A binder for this site on thioredoxin, from the Terrabacteria group, had to solve a mixed chemical problem. A short helix and several loops of the target presented aliphatic and aromatic side chains among charged and polar ones. Covering nonpolar surface is generally favorable, but taking water away from a polar group is costly unless a new partner replaces it. All structures and effects described here were computed from predictions of the binding interface, and none was measured.

Target sequence: MNFINSKSDIEELINNNKIVLLYFGSNNCNVCTAMKPKVKEILEEFPKIKSVQIDVEKSLEISASYEIFTIPAILVFIEGKEIIREARYISIQNLREKIDRYYNMIFD

Starting minibinder, 65 residues: SSFTPEEEAELRSLLEFILEGRSPEEVEAKVQEVMEAARDGQESPEQFLSRLRRYKAFKERLLNQ

Folding the sequences together gives this model.
């Protein structure tokens, strides 16, 4: 997952791709270290999803714009619309099941 | 870690400003979300407050434009 630090680049990504996952975290976040590998495993299962990570400490304009108050947080945009928002207690299995349904609808 | 009463008051004040226009119920839900995340060790109260102070400053800058 590449870092992104420009709101206009994120908006372009969201508008030009069918499914986009944004991962919000920080290197000072204890839970993020454990969570990120699990999200990467999901993304390997769904290779047509475009994904980027945002460092909330370096990209405050982005994090504030998306109202990200706790990390880790995950937003999934589907055909330009925010459809999934997970924060705090992210269930990897629940997230995967939601993604699977939309992925199959879009790419099947 | 837990928010002290002083830290909780600041948290609530910051979120009320940042989420101006949202219902009191939505603001309170976000207060509890942040406090629970701190109790679970996701970030410390200091980390949350530092970031939210910067969110407030960012929003204040936009309102002055």
């Amino acid at each position: 997952m590449n870092f992104i630090n420009s709101k206009s680049d994120i908006e372009e990504l969201i508008n030009n791709n069918k499914i986009v996952l944004l991962y919000f975290g920080s290197n000072n976040c204890n839970v993020c270290t454990a969570m990120k590998p699990k999200v990467k495993e999901i993304l390997e299962e769904f290779p047509k999803i475009k994904s980027v990570q945002i460092d909330v400490e370096k990209s405050l304009e982005i994090s504030a714009s998306y109202e990200i108050f706790t990390i880790p947080a995950i937003l999934v945009f589907i055909e330009g619309k925010e459809i999934i928002r997970e924060a705090r207690y992210i269930s990897i299995q629940n997230l995967r099941e939601k993604i699977d349904r939309y992925y199959n609808m879009i790419f099947d | 870690s837990s928010f002290t009463p002083e830290e909780e008051a600041e948290l609530r004040s910051l979120l009320e400003f940042i989420l101006e226009g949202r219902s009191p119920e939505e603001v309170e839900a976000k207060v509890q979300e942040v406090m629970e995340a701190a109790r679970d060790g996701q970030e410390s109260p200091e980390q949350f407050l530092s970031r939210l102070r910067r969110y407030k400053a960012f929003k204040e800058r936009l309102l002055n434009q």

In the starting model, all three binder helices gathered around the target's Phe69, reaching it through Leu15, Ile18, Leu19, Lys30, Leu52 and Tyr55. The second helix also faced the target's Thr70, Arg88 and Tyr89, while the third ran past its Glu57, Leu60 and Glu61. Each round was compared with the baseline, meaning the best design up to that point. Substitutions always refer to binder positions.

Round 1 tested F58I, which was predicted to be helpful. On the binder's third helix, Phe58 had rested against the target's Glu61. Isoleucine kept that contact and also reached the target's Leu60, so a compact, branched side chain may have fitted this helical surface better than a flat ring. The binder's Gln42 and Gln47 lost hydrogen bonds to the target backbone in this model, but the variant still became the baseline.

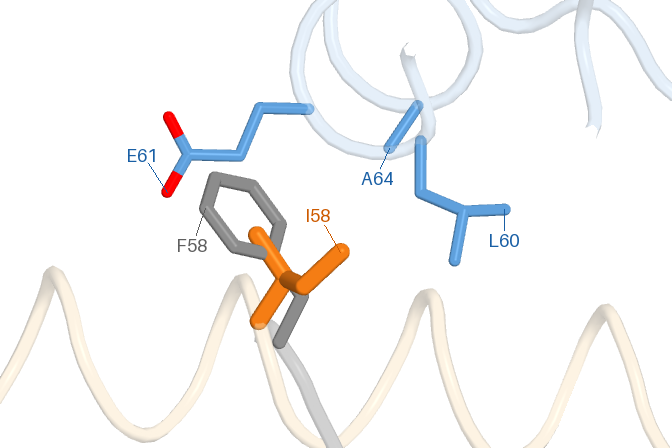
F58I is shown with the old side chain in gray, the new one in orange, and the target's Leu60, Glu61 and Ala64 in blue. Here and below, any dashes link polar atoms that lie close in one sampled model; a bond that most other predictions lack is treated as absent in the text.

In round 2, R54A increased predicted affinity. The binder's Arg54, one turn from position 58, had formed a salt bridge with the target's Glu57 and touched its Leu60. Alanine retained only the leucine contact, and the contacts alone did not explain the gain. Exposed salt bridges often contribute little, and alanine's strong preference for helices may have outweighed the loss. Ala54 was carried forward.

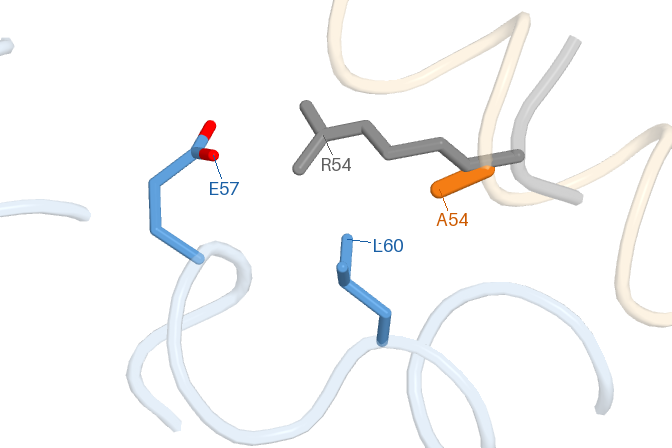
R54A is shown beside the target's Glu57 and Leu60.

Round 3 tried Q42A, and the substitution was predicted to be neutral. Gln42 sat in the loop after the binder's second helix, touching the target's Val31 and, in this baseline, again hydrogen bonding to the backbone of its Arg88. Alanine kept the valine contact but gave up the bond, which suggested that the bond was worth little. The baseline kept glutamine.

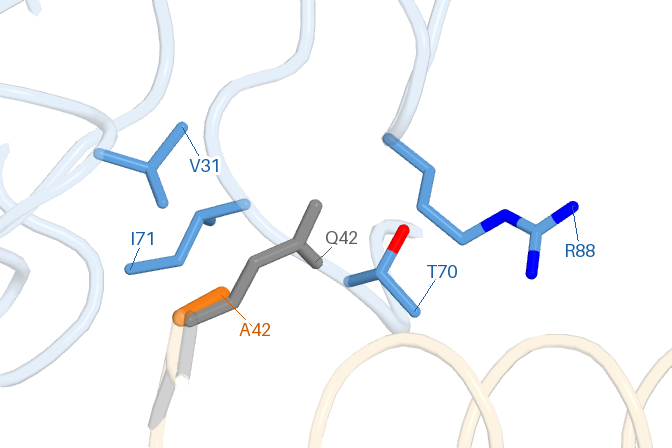
Q42A is shown with the target's Val31, Thr70, Ile71 and Arg88.

Round 4 put Q42F at the same position, and predicted affinity increased greatly. Phenylalanine also gave up the hydrogen bond, but it lay against the target's Pro72, Arg88 and Tyr89 as well as Val31. Elsewhere, the binder's Glu33 gained a salt bridge to that arginine. Alanine provided a useful comparison: removing the polar amide had not been enough, so the benefit probably came from the ring filling space between the target's loops. Phe42 joined the baseline.

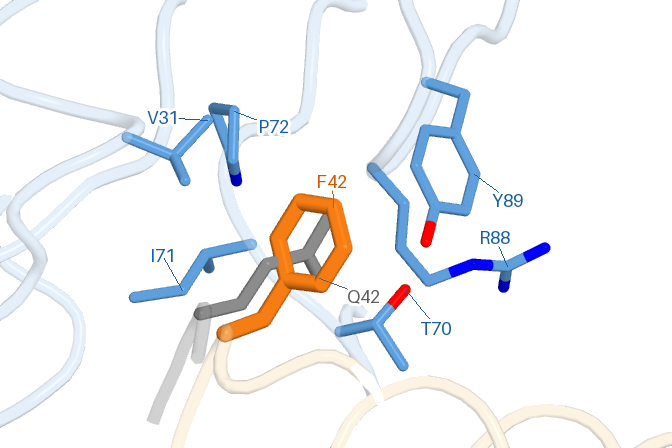
Q42F is shown among the target's Val31, Pro72, Arg88 and Tyr89.

Round 5 combined L15F with F48L, and the pair was predicted to be beneficial. On the binder's first helix, Phe15 met the target's Phe69 as leucine had, now pairing two aromatic rings. On the third helix, Phe48 had leaned on the target's Thr70, whereas Leu48 only grazed Phe69 and Thr70. The binder's Ala37 gained contact with Thr70, and its Leu19 lost contact with Phe69. Redistributing bulk may have improved the fit, but neither substitution could be credited alone. Both were kept.

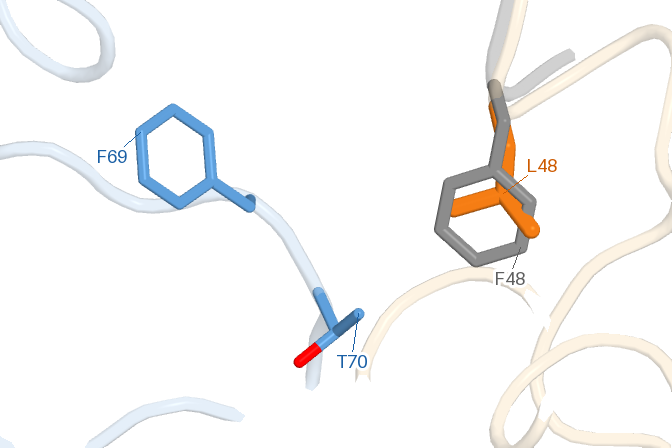
F48L, one of the paired substitutions, is shown near the target's Phe69 and Thr70.

In round 6, V34A was predicted to be harmless. Val34, on the binder's second helix, had only brushed the target's Phe69 and Thr70, and alanine remained marginally within reach of the latter. The binder's Glu33 lost its hydrogen bond and packing with Thr70, while its Leu19 returned to Phe69. Valine's extra bulk apparently added little, and the baseline stayed unchanged.

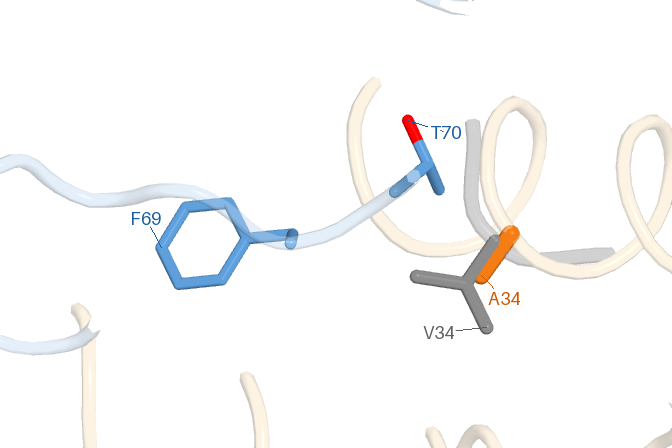
V34A is shown next to the target's Phe69 and Thr70.

Round 7 introduced L48E, which was predicted to be strongly deleterious. Like leucine, glutamate made only glancing contact with the target's Phe69 and Thr70, so no lost interaction accounted for the result. A plausible cause was the cost of placing a charge in largely nonpolar surroundings without a partner. A residue can matter through its environment even when it contributes little direct contact. Leu48 was retained.

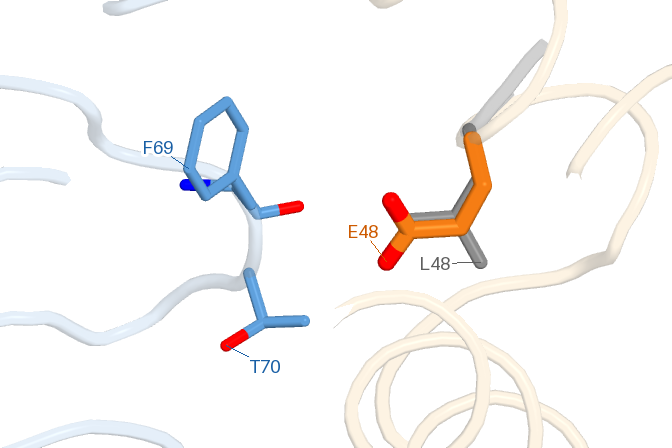
L48E is shown alongside the target's Phe69 and Thr70.

Round 8 paired R22L with E43M, and the variant was predicted to bind much worse. Both positions lay in binder loops. Arg22 had made a salt bridge with the target's Glu67, whereas Leu22 found no lasting partner. Met43 kept glutamate's contact with the target's Ile71 and added Thr70. Other contacts shifted too: the binder's Leu19 reached Glu67 and Phe69, but its Lys30 left Phe69 and its Glu33 left Thr70. The missing salt bridge was one possible cause, although the two effects could not be separated. Neither substitution was adopted.

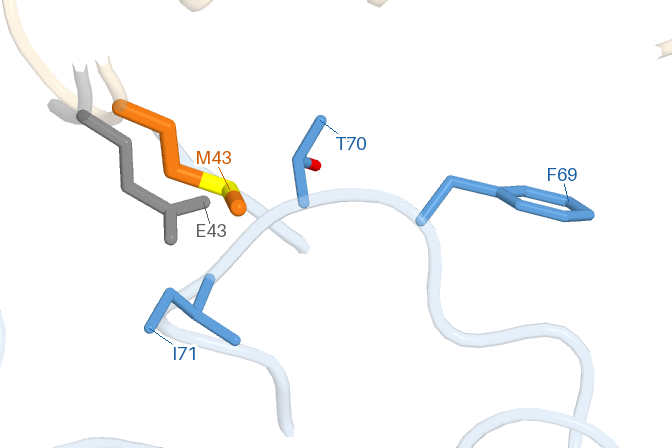
E43M, made together with R22L, is shown with the target's Phe69, Thr70 and Ile71.

In round 9, A37L and L48I together decreased predicted affinity sharply. Ala37, on the binder's second helix, had nestled against the target's Thr70 and Arg88, and leucine extended that reach to Tyr89. Ile48 lost the faint target contact that Leu48 had made. Meanwhile, the binder's Glu33 lost its hold on Thr70, and its Glu36 lost a salt bridge to Arg88. The larger residue at 37 may have displaced its neighbors, or isoleucine's branching may have disturbed packing around 48. The pair was discarded.

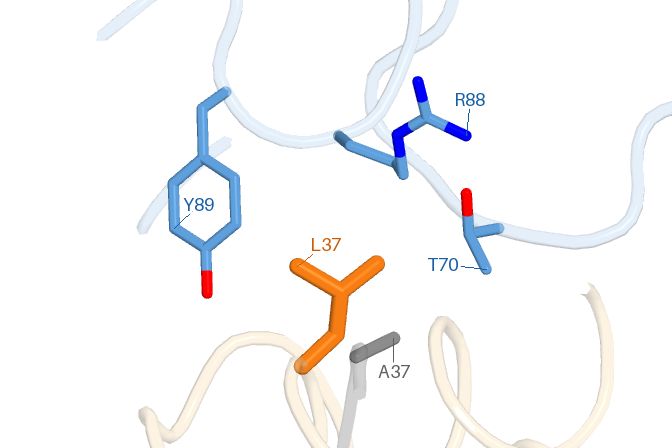
A37L, made together with L48I, is shown facing the target's Thr70, Arg88 and Tyr89.

Round 10 tested M35E, which was predicted to be neutral. Neither side chain at this position on the binder's second helix engaged the target consistently. Unlike at position 48, a new glutamate was tolerated, probably because it lay away from the interface. The baseline kept methionine.

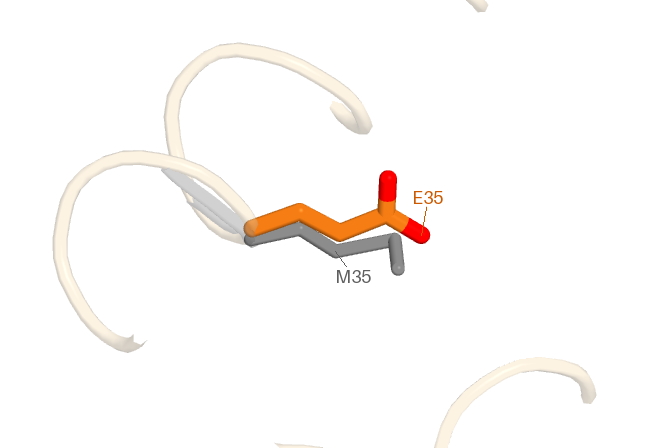
M35E is shown with no target residue close enough to be drawn.

In round 11, R51Y was predicted to be very harmful. From the binder's third helix, Arg51 had lain along the target's Val56 and Leu60 and hydrogen bonded to the backbone of its Phe69. Arginine can do both because a flexible hydrocarbon stem carries its polar tip. The tyrosine variant could not be placed reliably, so its contacts could not be interpreted, though a rigid ring may have been unable to serve both roles. Arg51 stayed.

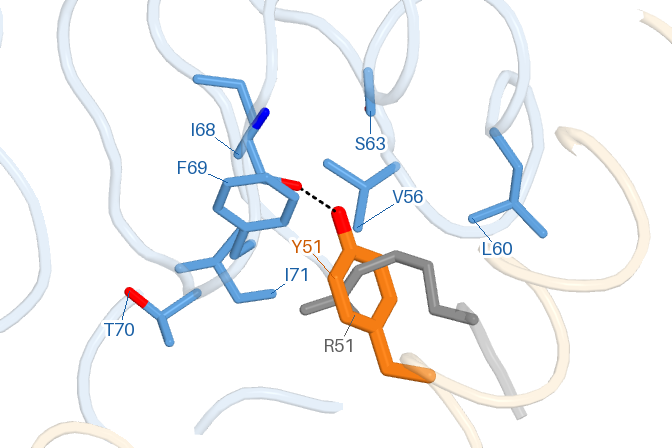
R51Y is shown amid the target's Val56, Leu60, Ser63 and Phe69.

Round 12 made A29R, and predicted affinity was essentially unchanged. Neither alanine nor arginine at this site on the binder's second helix held on to the target. The binder's Leu19 regained the target's Phe69, while its Glu33 lost the Thr70 contacts and the Arg88 salt bridge. As in round 6, those Glu33 interactions seemed dispensable, so their loss was a weak explanation for rounds 8 and 9. The substitution was not carried forward.

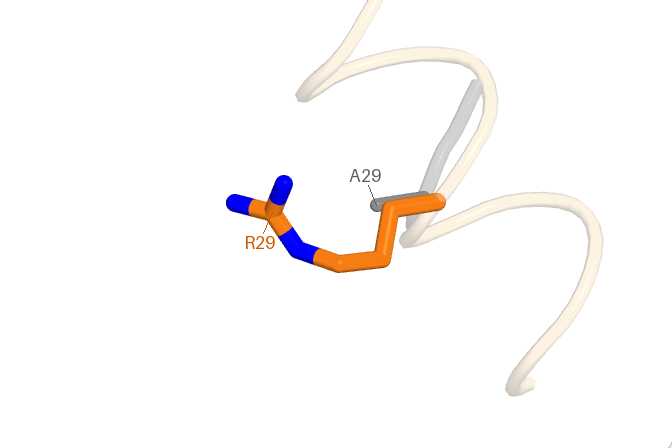
A29R is shown without target residues, since none lay near enough.

In round 13, I18T was predicted to be harmless. Ile18, on the binder's first helix, had been part of the cluster around the target's Phe69, and the smaller, more polar threonine only skimmed that ring. The other surrounding side chains may have covered it adequately. With no gain from the change, the baseline kept Ile18.

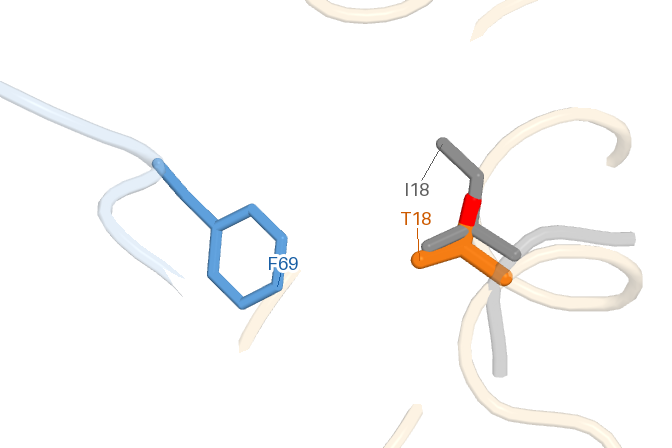
I18T is shown beside the target's Phe69.

Round 14 tried R61K, which was predicted to be neutral. Arg61, near the end of the binder's third helix, had formed a salt bridge with the target's Glu61. Lysine preserved the charge but made no persistent contact, suggesting that this peripheral ion pair contributed little. The baseline was left as it was.

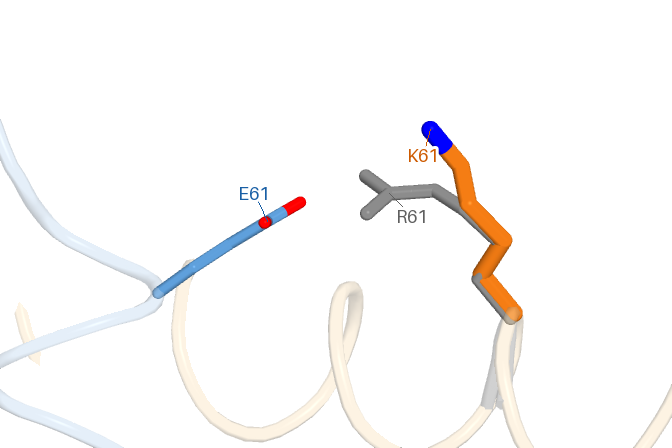
The binder's R61K is shown opposite the target's Glu61.

In round 15, R51V decreased predicted affinity greatly. Valine touched the target's Phe69 but lost arginine's hydrogen bond to that residue's backbone, along with the contacts to Val56 and Leu60. The binder's Tyr55 also lost its hydrogen bond to the target's Ser63 and its packing against Ile68, although the binder's Gln47 gained a bond to Glu57. Since both a large ring and a small hydrophobic group had fared badly, the position probably needed arginine's combination of reach and hydrogen bonding. Arg51 was retained.

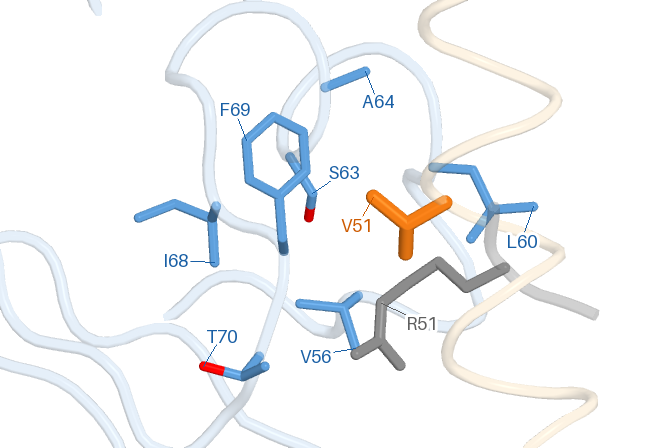
R51V is shown with the target's Val56, Leu60, Ser63, Ile68 and Phe69.

Round 16 tested E36V, and the variant was predicted to bind about as well as the baseline. Glu36, on the binder's second helix, had formed a salt bridge with the target's Arg88, whereas valine had no regular partner. The binder's Glu33 also paired with that arginine, which may have made Glu36 redundant. Valine was not adopted.

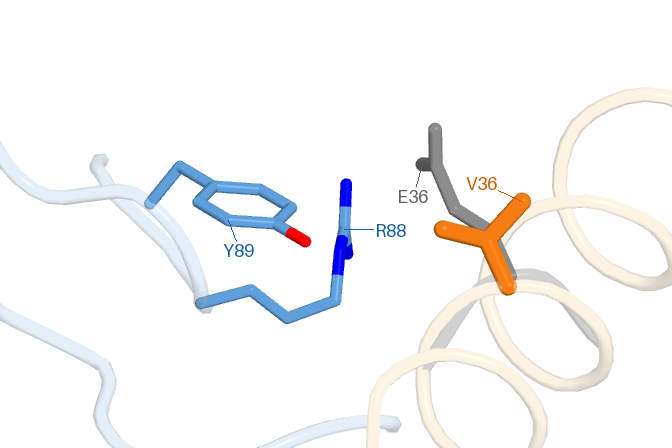
E36V is shown near the target's Arg88 and Tyr89.

The best design overall was the baseline set in round 5, carrying L15F, Q42F, F48L, R54A and F58I. It was predicted to bind far better than the start, and its interface was modelled with confidence.

Final sequence: SSFTPEEEAELRSLFEFILEGRSPEEVEAKVQEVMEAARDGFESPEQLLSRLRAYKAIKERLLNQ

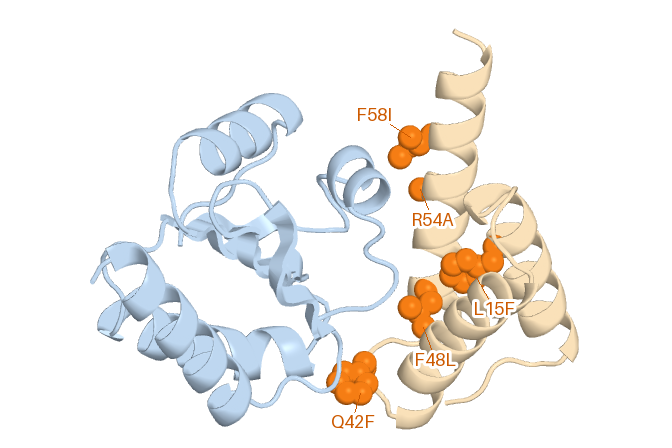
The whole final complex is shown with the target in pale blue, the binder in pale orange, and the side chains that differ from the start as orange spheres.

Taken together, the predictions favored an aromatic ring at binder position 42, set among the target's Val31, Pro72, Arg88 and Tyr89, and arginine at 51, spanning Val56, Leu60 and the Phe69 backbone. Near the target's Leu60 they favored compact nonpolar residues, alanine at 54 and isoleucine at 58, flanking the well-connected but untested Tyr55. Around the target's Phe69 they favored a largely hydrophobic enclosure, with the binder's Phe15 and Leu48 supported as a pair. Salt bridges from binder positions 36, 54 and 61 appeared individually expendable. The changes to avoid were a negative charge at 48, tyrosine or valine at 51, and the combinations R22L with E43M and A37L with L48I.